# Side-chain swaps in a nanobody against a YlxR family protein

The site on this YlxR family protein from Solirubrobacterales poses a problem of mixed chemistry. Its prolines offer small nonpolar surfaces, which lie among polar and charged side chains. A binder has to cover those surfaces while supplying partners for any polar groups it shields from water.

Target sequence: MRTCAGCGRRAPRADLHRFARVNGALVPDPAAVLPGRGAWLHESQQCFAAAVSRRGFQRAFRGPVHIPQNIVDSTHTWPRSASTS

Starting nanobody (VHH): DVQLQESGGGLVQAGGSLRLSCAASGSLDDYYYAGWWRQAPGKEREFVARISRSGSTLLADSVKGRFTISIDSAENTLALQMNRLKPEDTAVYYCFAVDSSVYWGQGTQVTVSS

Predicted starting complex, target first:
């Protein structure tokens, strides 16, 4: 179980997308293989936007993180909302 | 620059099956994700499915149990197997791939007649 950095709900790891912080920047880690603290969230545009607006990534990493524009752009391929089941 | 080309669209009766393919000029193994969106006339684009580098899949609720997404690494193609098709599946289907950038195909028409 991990807490979604966007909506704050807990969910199994299998239902969440992982990001790592590498050299201070947010990096997608869908295979969950990168070392260090992770930020976990539902793979939805809604939860990504909430994580940005509520500083959910900073809380998960316990520190600053830069969110590159190409990462923001890539989340536009995600579902708009998280799946209900 | 990556090129994506869809194929396999067409006209099919409700209840039927269709398999879409997306050929990529770069190796699909290098992307974080690859997948499909669709857009019916007069409607917003809708997420359909994606597959990650690790092989994990995510499907929209409306297609779970009917559609399967896969990558054929030997052929370097992304596939969408669509079973038990319904008229509401009628749309232009677009493949996409994501690494440091987002790449989209031109789309292929799928029409499901009742």
């Amino acid at each position: 179980m991990r807490t979604c950095a966007g909506c704050g709900r807990r969910a199994p790891r299998a239902d969440l997308h992982r990001f790592a912080r590498v050299n201070g920047a947010l990096v997608p880690d869908p295979a969950a293989v990168l070392p260090g603290r992770g930020a976990w969230l539902h793979e939805s545009q809604q939860c990504f936007a909430a994580a940005v607006s509520r500083r959910g990534f900073q809380r998960a990493f316990r520190g600053p993180v830069h969110i590159p524009q190409n990462i923001v752009d890539s989340t536009h391929t995600w579902p708009r909302s998280a799946s209900t089941s | 620059d990556v090129q994506l080309q869809e194929s396999g669209g067409g006209l099919v009766q409700a209840g039927g099956s269709l398999r879409l393919s997306c050929a990529a000029s770069g190796s699909l193994d290098d992307y974080y994700y690859a997948g499909w969106w669709r857009q019916a006339p007069g409607k917003e684009r809708e997420f359909v499915a994606r597959i990650s580098r690790s092989g994990s899949t995510l499907l929209a609720d409306s297609v779970k149990g009917r559609f399967t997404i896969s990558i054929d690494s030997a052929e370097n193609t992304l596939a969408l197997q669509m079973n038990r098709l319904k008229p509401e599946d009628t749309a232009v289907y677009y493949c996409f791939a994501v690494d440091s950038s987002v790449y989209w195909g031109q789309g292929t028409q799928v029409t499901v007649s009742s």

All structures are predicted, and changes in binding are judged by a computed interface score, with no laboratory measurement. Numbering is sequential along each chain and follows no antibody scheme. Residues belong to the nanobody unless assigned to the target. Each mutant is made from and compared with the baseline, the best design so far.

## Y32V/L58R

In the starting design, Y32 in CDR1 rests on target P28, and L58 in CDR2 lies against target E43 and P79. The mutant is far inferior by the score and is set aside. Its pose is too uncertain to assign contacts, so the effect of removing the aromatic ring cannot be separated from that of adding a charge.

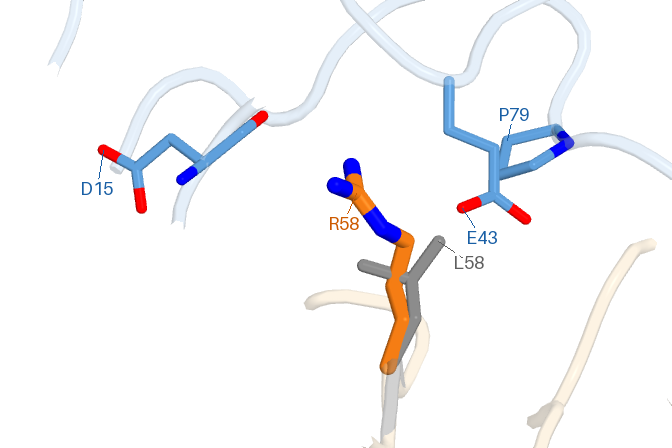
L58R is overlaid on the baseline pose, with the old side chain gray, the new one orange and target D15, E43 and P79 blue. Only one of the repeated predictions is pictured each time, with dashes for its possible hydrogen bonds; some don't hold up in repeat predictions, and the text doesn't count them.

## L58R/S100H

L58 contacts target E43 and P79, while S100 in CDR3 hydrogen-bonds through its backbone to target N70. This mutant is a poorer predicted binder, and the baseline stands. No dependable pose emerges. Arginine could in principle pair with glutamate, but a plausible charge partner does not guarantee a predicted gain.

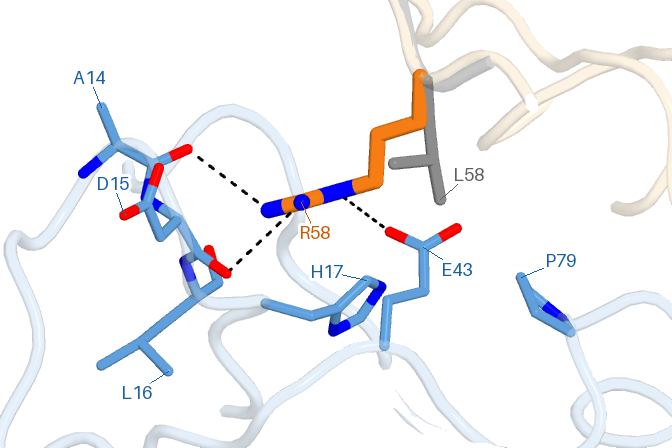
L58R is shown with target A14, D15, L16, H17, E43 and P79.

## Y32L/Y33M

Both swaps replace CDR1 tyrosines. Y32 touches target P28, and Y33 lies against target H17 and P30, hydrogen-bonding to the histidine. The pair is predicted to be severely damaging and is dropped. The mutant cannot be placed reliably. Methionine has neither the ring nor the hydroxyl of Y33, which may account for part of the loss.

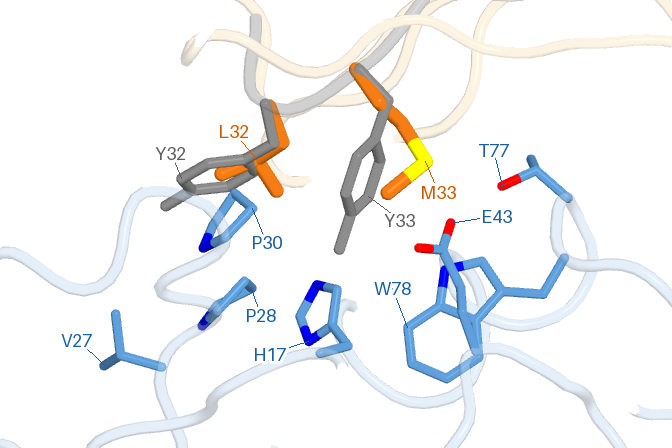
Y32L/Y33M is overlaid on the baseline pose near target H17, P28 and P30.

## Y32I/R50Y

Y32 sits on target P28, and R50 in CDR2 forms a salt bridge with target E43. The mutant is inferior by the score, so neither swap is kept. Its contacts are uncertain, but tyrosine cannot reproduce the charge pair, a plausible cost alongside any effect of I32.

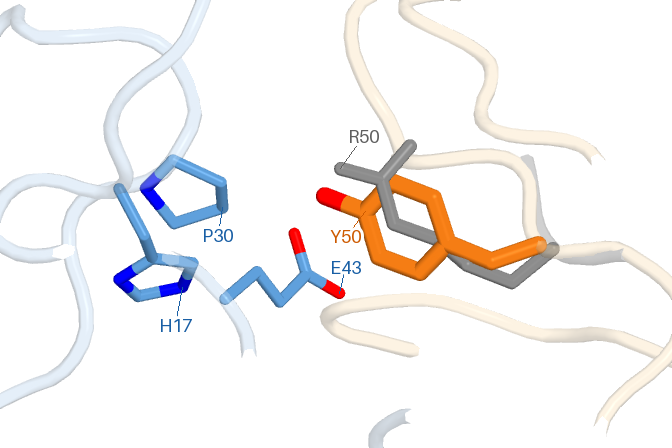
R50Y is overlaid on the baseline pose near target H17, P30 and E43.

## F96H/V98Y

In CDR3, F96 presses against target T77, and V98 against target S74 and T77. The result is a much poorer predicted binder, which is discarded. With no trustworthy pose, the reason is conjectural: histidine makes a nonpolar contact more polar, and tyrosine may be too large for the space that valine fills.

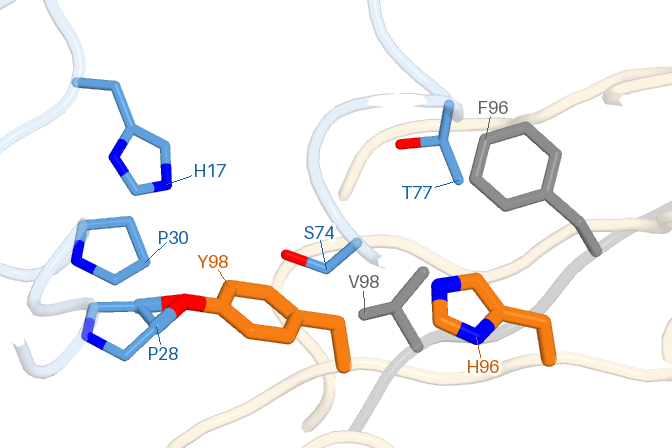
F96H/V98Y is shown with target H17, P28, P30, S74 and T77.

## S54L/F96I

S54 in CDR2 contacts target A31, and F96 contacts target T77. These swaps are predicted to be strongly damaging, leaving the baseline unchanged. The binding mode is unresolved. Leucine may crowd the CDR2 contact, or isoleucine may fail to replace the broad face of the phenyl ring.

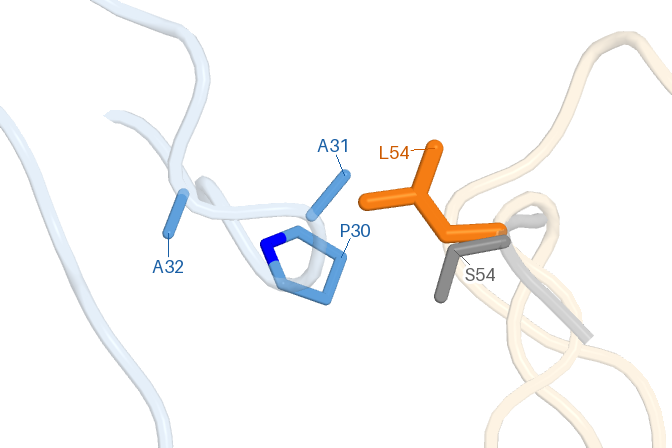
S54L is overlaid on the baseline pose near target P30, A31 and A32.

## V98I/S100A

V98 lies against target S74 and T77, and the S100 backbone bonds to target N70. By the score the mutant is far inferior, and it is not retained. No reliable contacts explain so large a response to such conservative swaps. Alanine can still make backbone hydrogen bonds, so a tight fit at position 98 is one possibility.

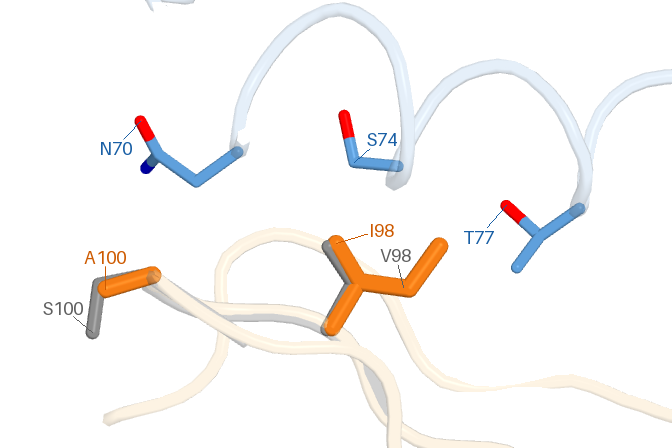
V98I/S100A is overlaid on the baseline pose near target N70, S74 and T77.

## S54G/S100H

S54 rests against target A31, and S100 makes its backbone hydrogen bond to target N70. The mutant is superior by the score and becomes the baseline.

G54 only grazes target A31, H100 preserves the backbone bond, and Y33 gains a contact with target W78. The flexibility of glycine may let the nanobody settle differently on the site. S100H also appeared in a poorer mutant with L58R, so the accompanying swap matters, and neither change here can be credited alone.

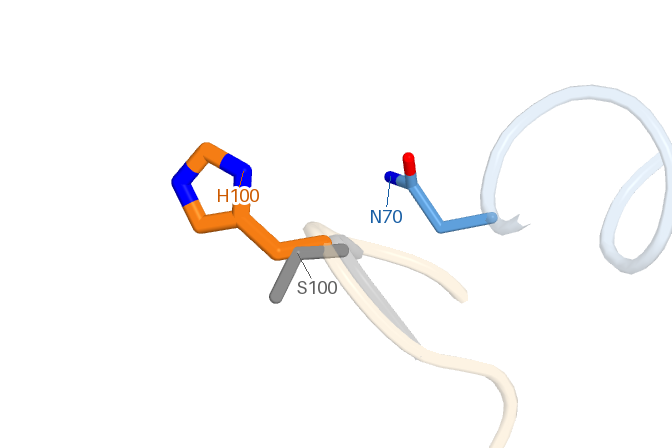
S100H is shown with target N70.

## L58R/F96I

In the baseline that now carries S54G/S100H, L58 still meets target E43 and P79, and F96 meets target T77. The mutant is a far poorer predicted binder and is set aside. Its placement is uncertain. F96I has now fared badly with different partners, which suggests, without proving, that the ring is useful.

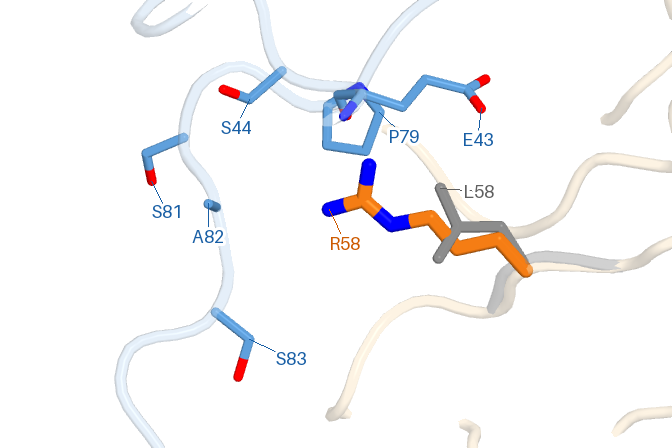
L58R is overlaid on the baseline pose near target E43, S44, P79 and S83.

## Y32I/R50T

Y32 now covers target P28 and P30, while R50 both lies against target E43 and pairs with its charge. The swaps are predicted to be highly damaging and are not kept. No pose is well supported. Threonine, like the earlier tyrosine, removes the charge at position 50, but both mutants also carry Y32I, so the cause remains ambiguous.

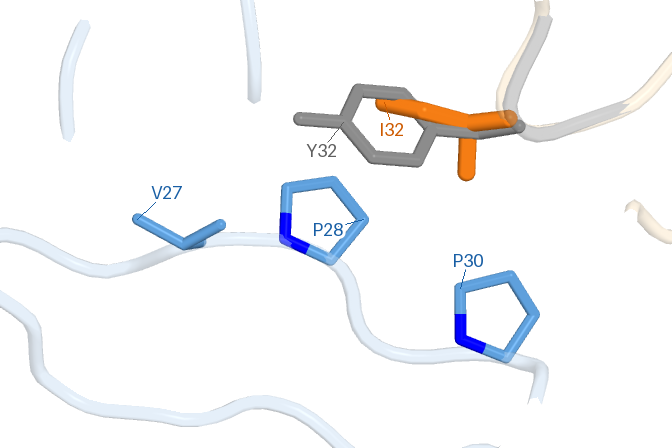
Y32I is overlaid on the baseline pose near target V27, P28 and P30.

## Y32L/V98A

Y32 contacts target P28 and P30, and V98 contacts target S74 and T77. The mutant is markedly inferior by the score, and the baseline holds.

L32 still reaches both prolines, whereas A98 makes no consistent contact. Elsewhere, Y33 leaves target P30, framework E44 loses its salt bridge to target R80, and H100 loses its backbone bond to target N70. Shortening residue 98 may remove a support for the wider interface, although L32 could contribute.

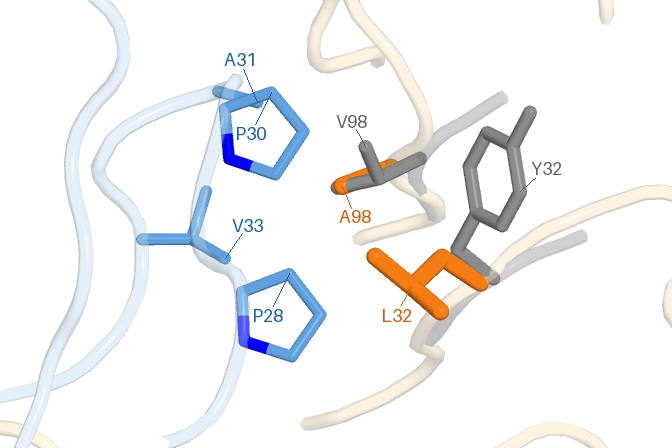
Y32L/V98A is shown near target P28, P30, A31 and V33, with the baseline overlaid on the mutant's pose.

## Y33P/S52D

Y33 hydrogen-bonds to target H17 and nestles against target H17, P30 and W78. S52 in CDR2 also touches target P30. This is a much poorer predicted binder and is dropped. Although its pose is unresolved, either swap could be costly: proline removes the aromatic side chain and constrains the backbone, and aspartate brings a charge toward a nonpolar ring.

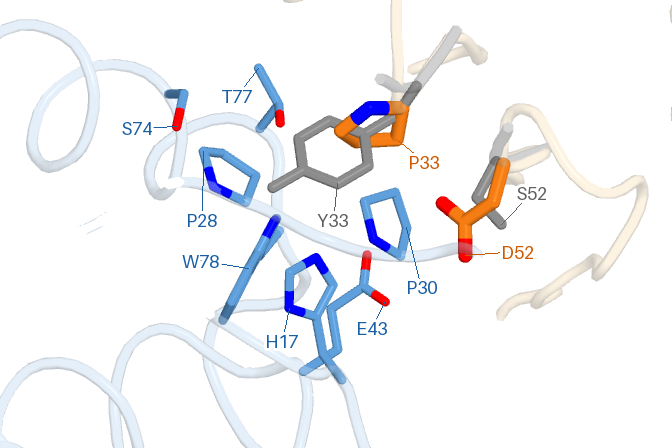
Y33P/S52D is overlaid on the baseline pose near target H17, P30 and W78.

## G54L/V102T

G54 has only marginal contact with target A31, while V102 in CDR3 sits against target S74 and T77. The pair is predicted to be severely damaging and is discarded. The new contacts cannot be established. Threonine resembles valine in shape, so its polarity may be the difficulty, as may the bulk of leucine at position 54.

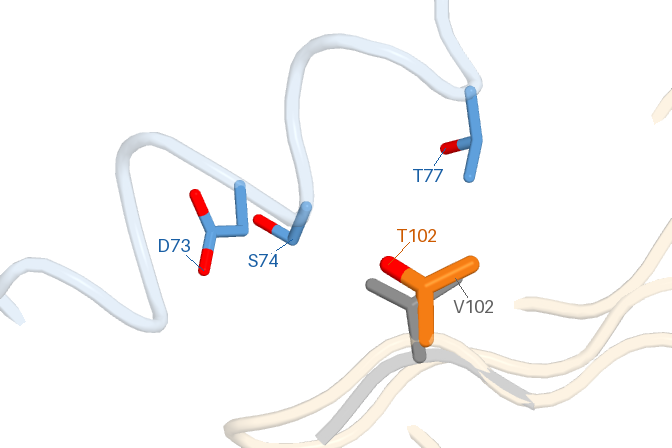
V102T is overlaid on the baseline pose near target D73, S74 and T77.

## R53G/G54A

In CDR2, R53 skims target P30 and A31, and G54 skims target A31. The mutant is inferior by the score and is not carried forward. G53 has no persistent contact, A54 stays in light contact with target A31, and framework D61 gains a hydrogen bond to the backbone of target T84. These contacts do not explain the decline.

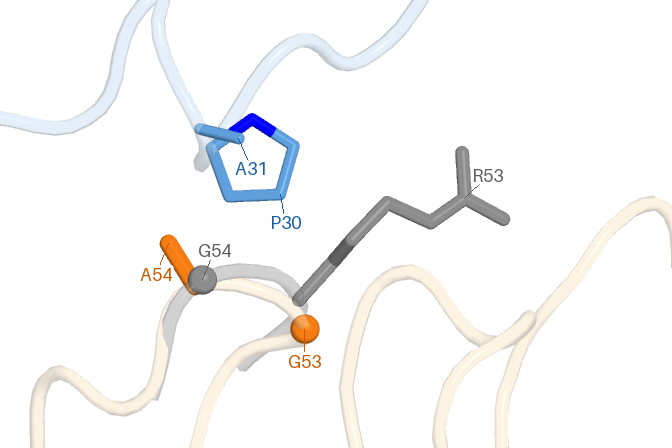
R53G/G54A is shown with target P30 and A31.

## L58T/V98T

L58 rests on target E43 and P79, and V98 on target S74 and T77. Introducing both threonines gives a far poorer predicted binder, so the baseline remains. No reliable pose is found. Each swap trades nonpolar surface for a hydroxyl, which may be costly to bury without a partner.

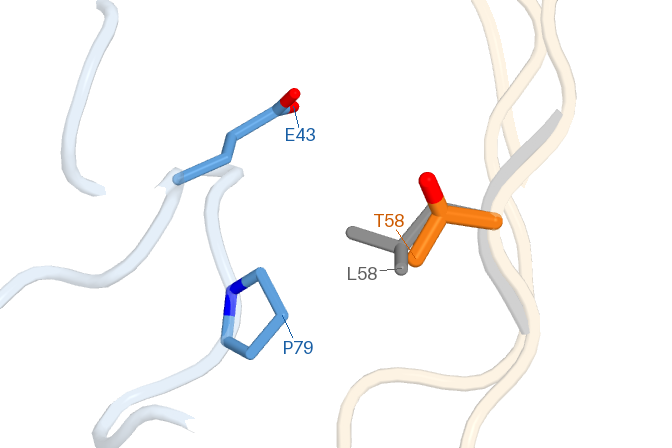
L58T is overlaid on the baseline pose near target E43 and P79.

## S52A/R53L

S52 lies against target P30, and R53 brushes target P30 and A31. The pair is predicted to be advantageous and joins S54G/S100H in the baseline.

A52 keeps the proline contact, and L53 remains as peripheral as the arginine was, so the contacts offer no clear explanation. One possibility is that a less polar loop better suits the target's proline and alanine, whose side chains offer no hydrogen bonds.

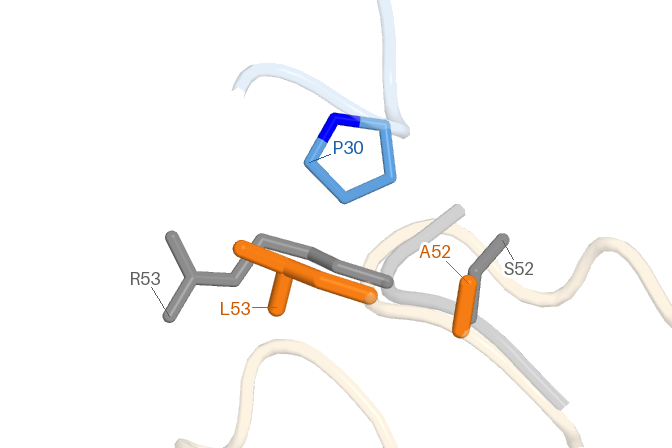
S52A/R53L is shown with target P30.

## G54Y/F96Y

G54 scarcely reaches target A31, and F96 rests on target T77. The mutant is far inferior by the score and is set aside. Y54 lies against target A31 and V33, and Y96 retains the threonine contact, so added contact does not ensure a predicted gain. The cost may lie in lost loop flexibility or a poorly accommodated hydroxyl at position 96.

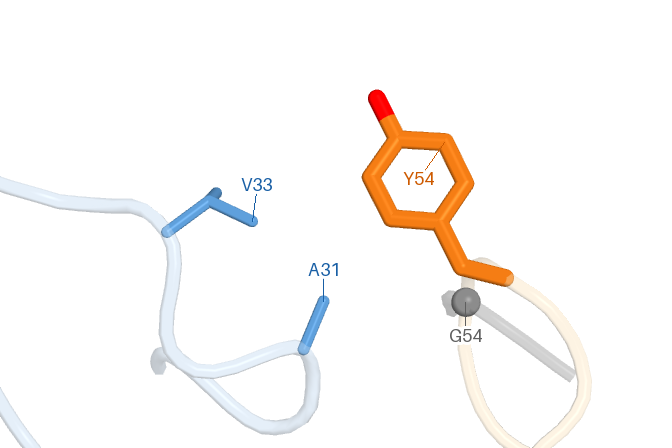
G54Y is shown with target A31 and V33.

## Y32V/L58R

In the current baseline, Y32 touches target P28, and L58 touches target E43 and P79. The mutant is a better predicted binder, and both swaps are carried forward.

V32 contacts target P28 and P30. R58 lies along target E43, forms a salt bridge with it and hydrogen-bonds to the backbone of target A14 and L16, while giving up the contact with target P79. H100 now also rests against target N70, and Y33 loses contact with target P30.

Arginine plausibly suits this spot because its long side chain can reach both a carboxylate and backbone carbonyls, although its effect is not isolated from that of V32. The same pair is predicted to be strongly damaging in the starting design. The intervening swaps at positions 52, 53, 54 and 100 may position the loops so that the new contacts can form.

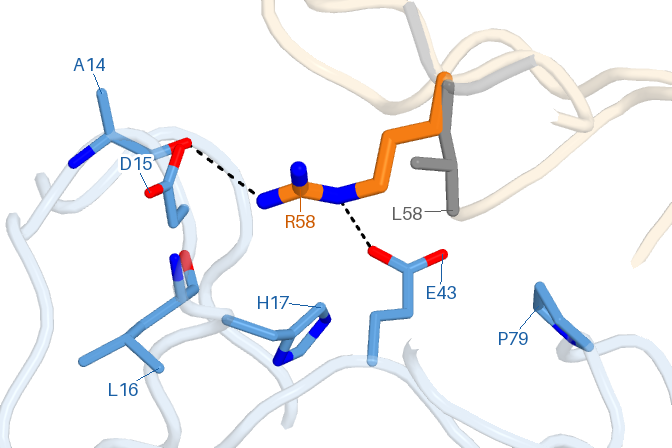
L58R is shown with target A14, D15, L16, H17, E43 and P79.

## L53D/V102I

L53 lightly touches target P30 and A31, and V102 now contacts target T77. The swaps are predicted to be highly damaging and are not adopted. The pose is uncertain. Aspartate may be ill suited to the nonpolar patch, and isoleucine may overfill the space beside the threonine.

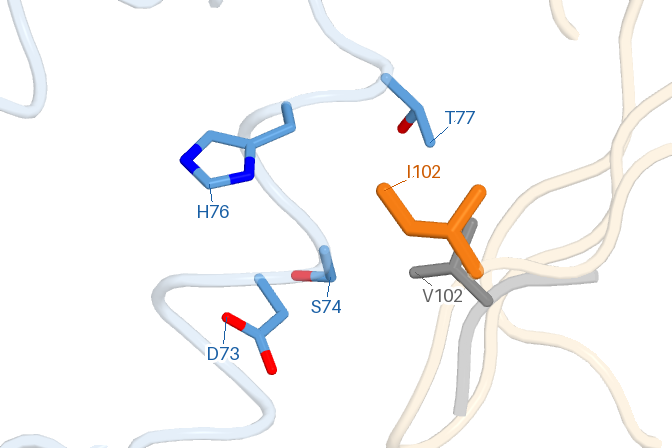
V102I is overlaid on the baseline pose near target D73, S74, H76 and T77.

## Y32V/S52A/R53L/S54G/L58R/S100H

The best design overall combines these swaps. It is far superior to the starting nanobody by the score, and its interface is predicted with confidence.

Final sequence: DVQLQESGGGLVQAGGSLRLSCAASGSLDDYVYAGWWRQAPGKEREFVARIALGGSTRLADSVKGRFTISIDSAENTLALQMNRLKPEDTAVYYCFAVDHSVYWGQGTQVTVSS

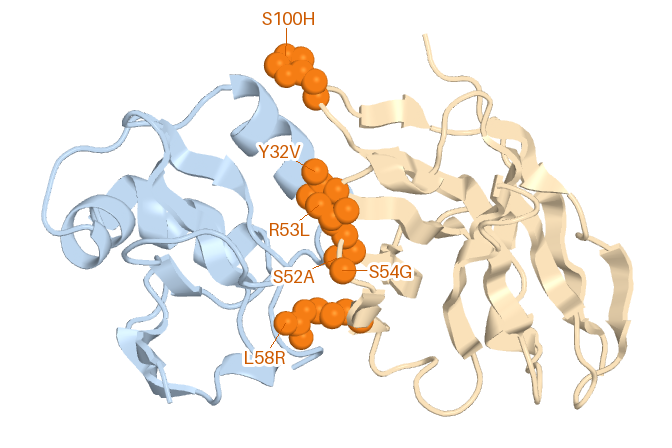
The whole final complex is shown with the target pale blue, the nanobody pale orange and side chains that differ from the start as orange spheres.

The predictions favor nonpolar side chains of particular sizes against the target helix bearing S74 and T77, supplied by F96, V98 and V102. Every mutant that alters one of these is a much poorer predicted binder, though always with a second swap present. Nearby, H100 lies against target N70 and hydrogen-bonds to it. Framework W37, R45 and F47 together engage target T77, P79 and R80, and are untested.

Around target P28, P30 and A31, the favored arrangement is compact and largely nonpolar, with V32 and A52 on the prolines and L53 and G54 at the margin. Y33 provides a ring against target H17 and W78 and a hydrogen bond to the histidine. At target E43, the predictions favor positive charge from R50 and, in the final background, R58, which also reaches the target backbone.

The predictions argue against bulk at position 54, acidic residues at 52 or 53, loss of Y33 or R50, and changes of size or polarity at 96, 98 and 102. These preferences are inferred from paired swaps and depend on context, since a pair disfavored in one baseline can be favored in another.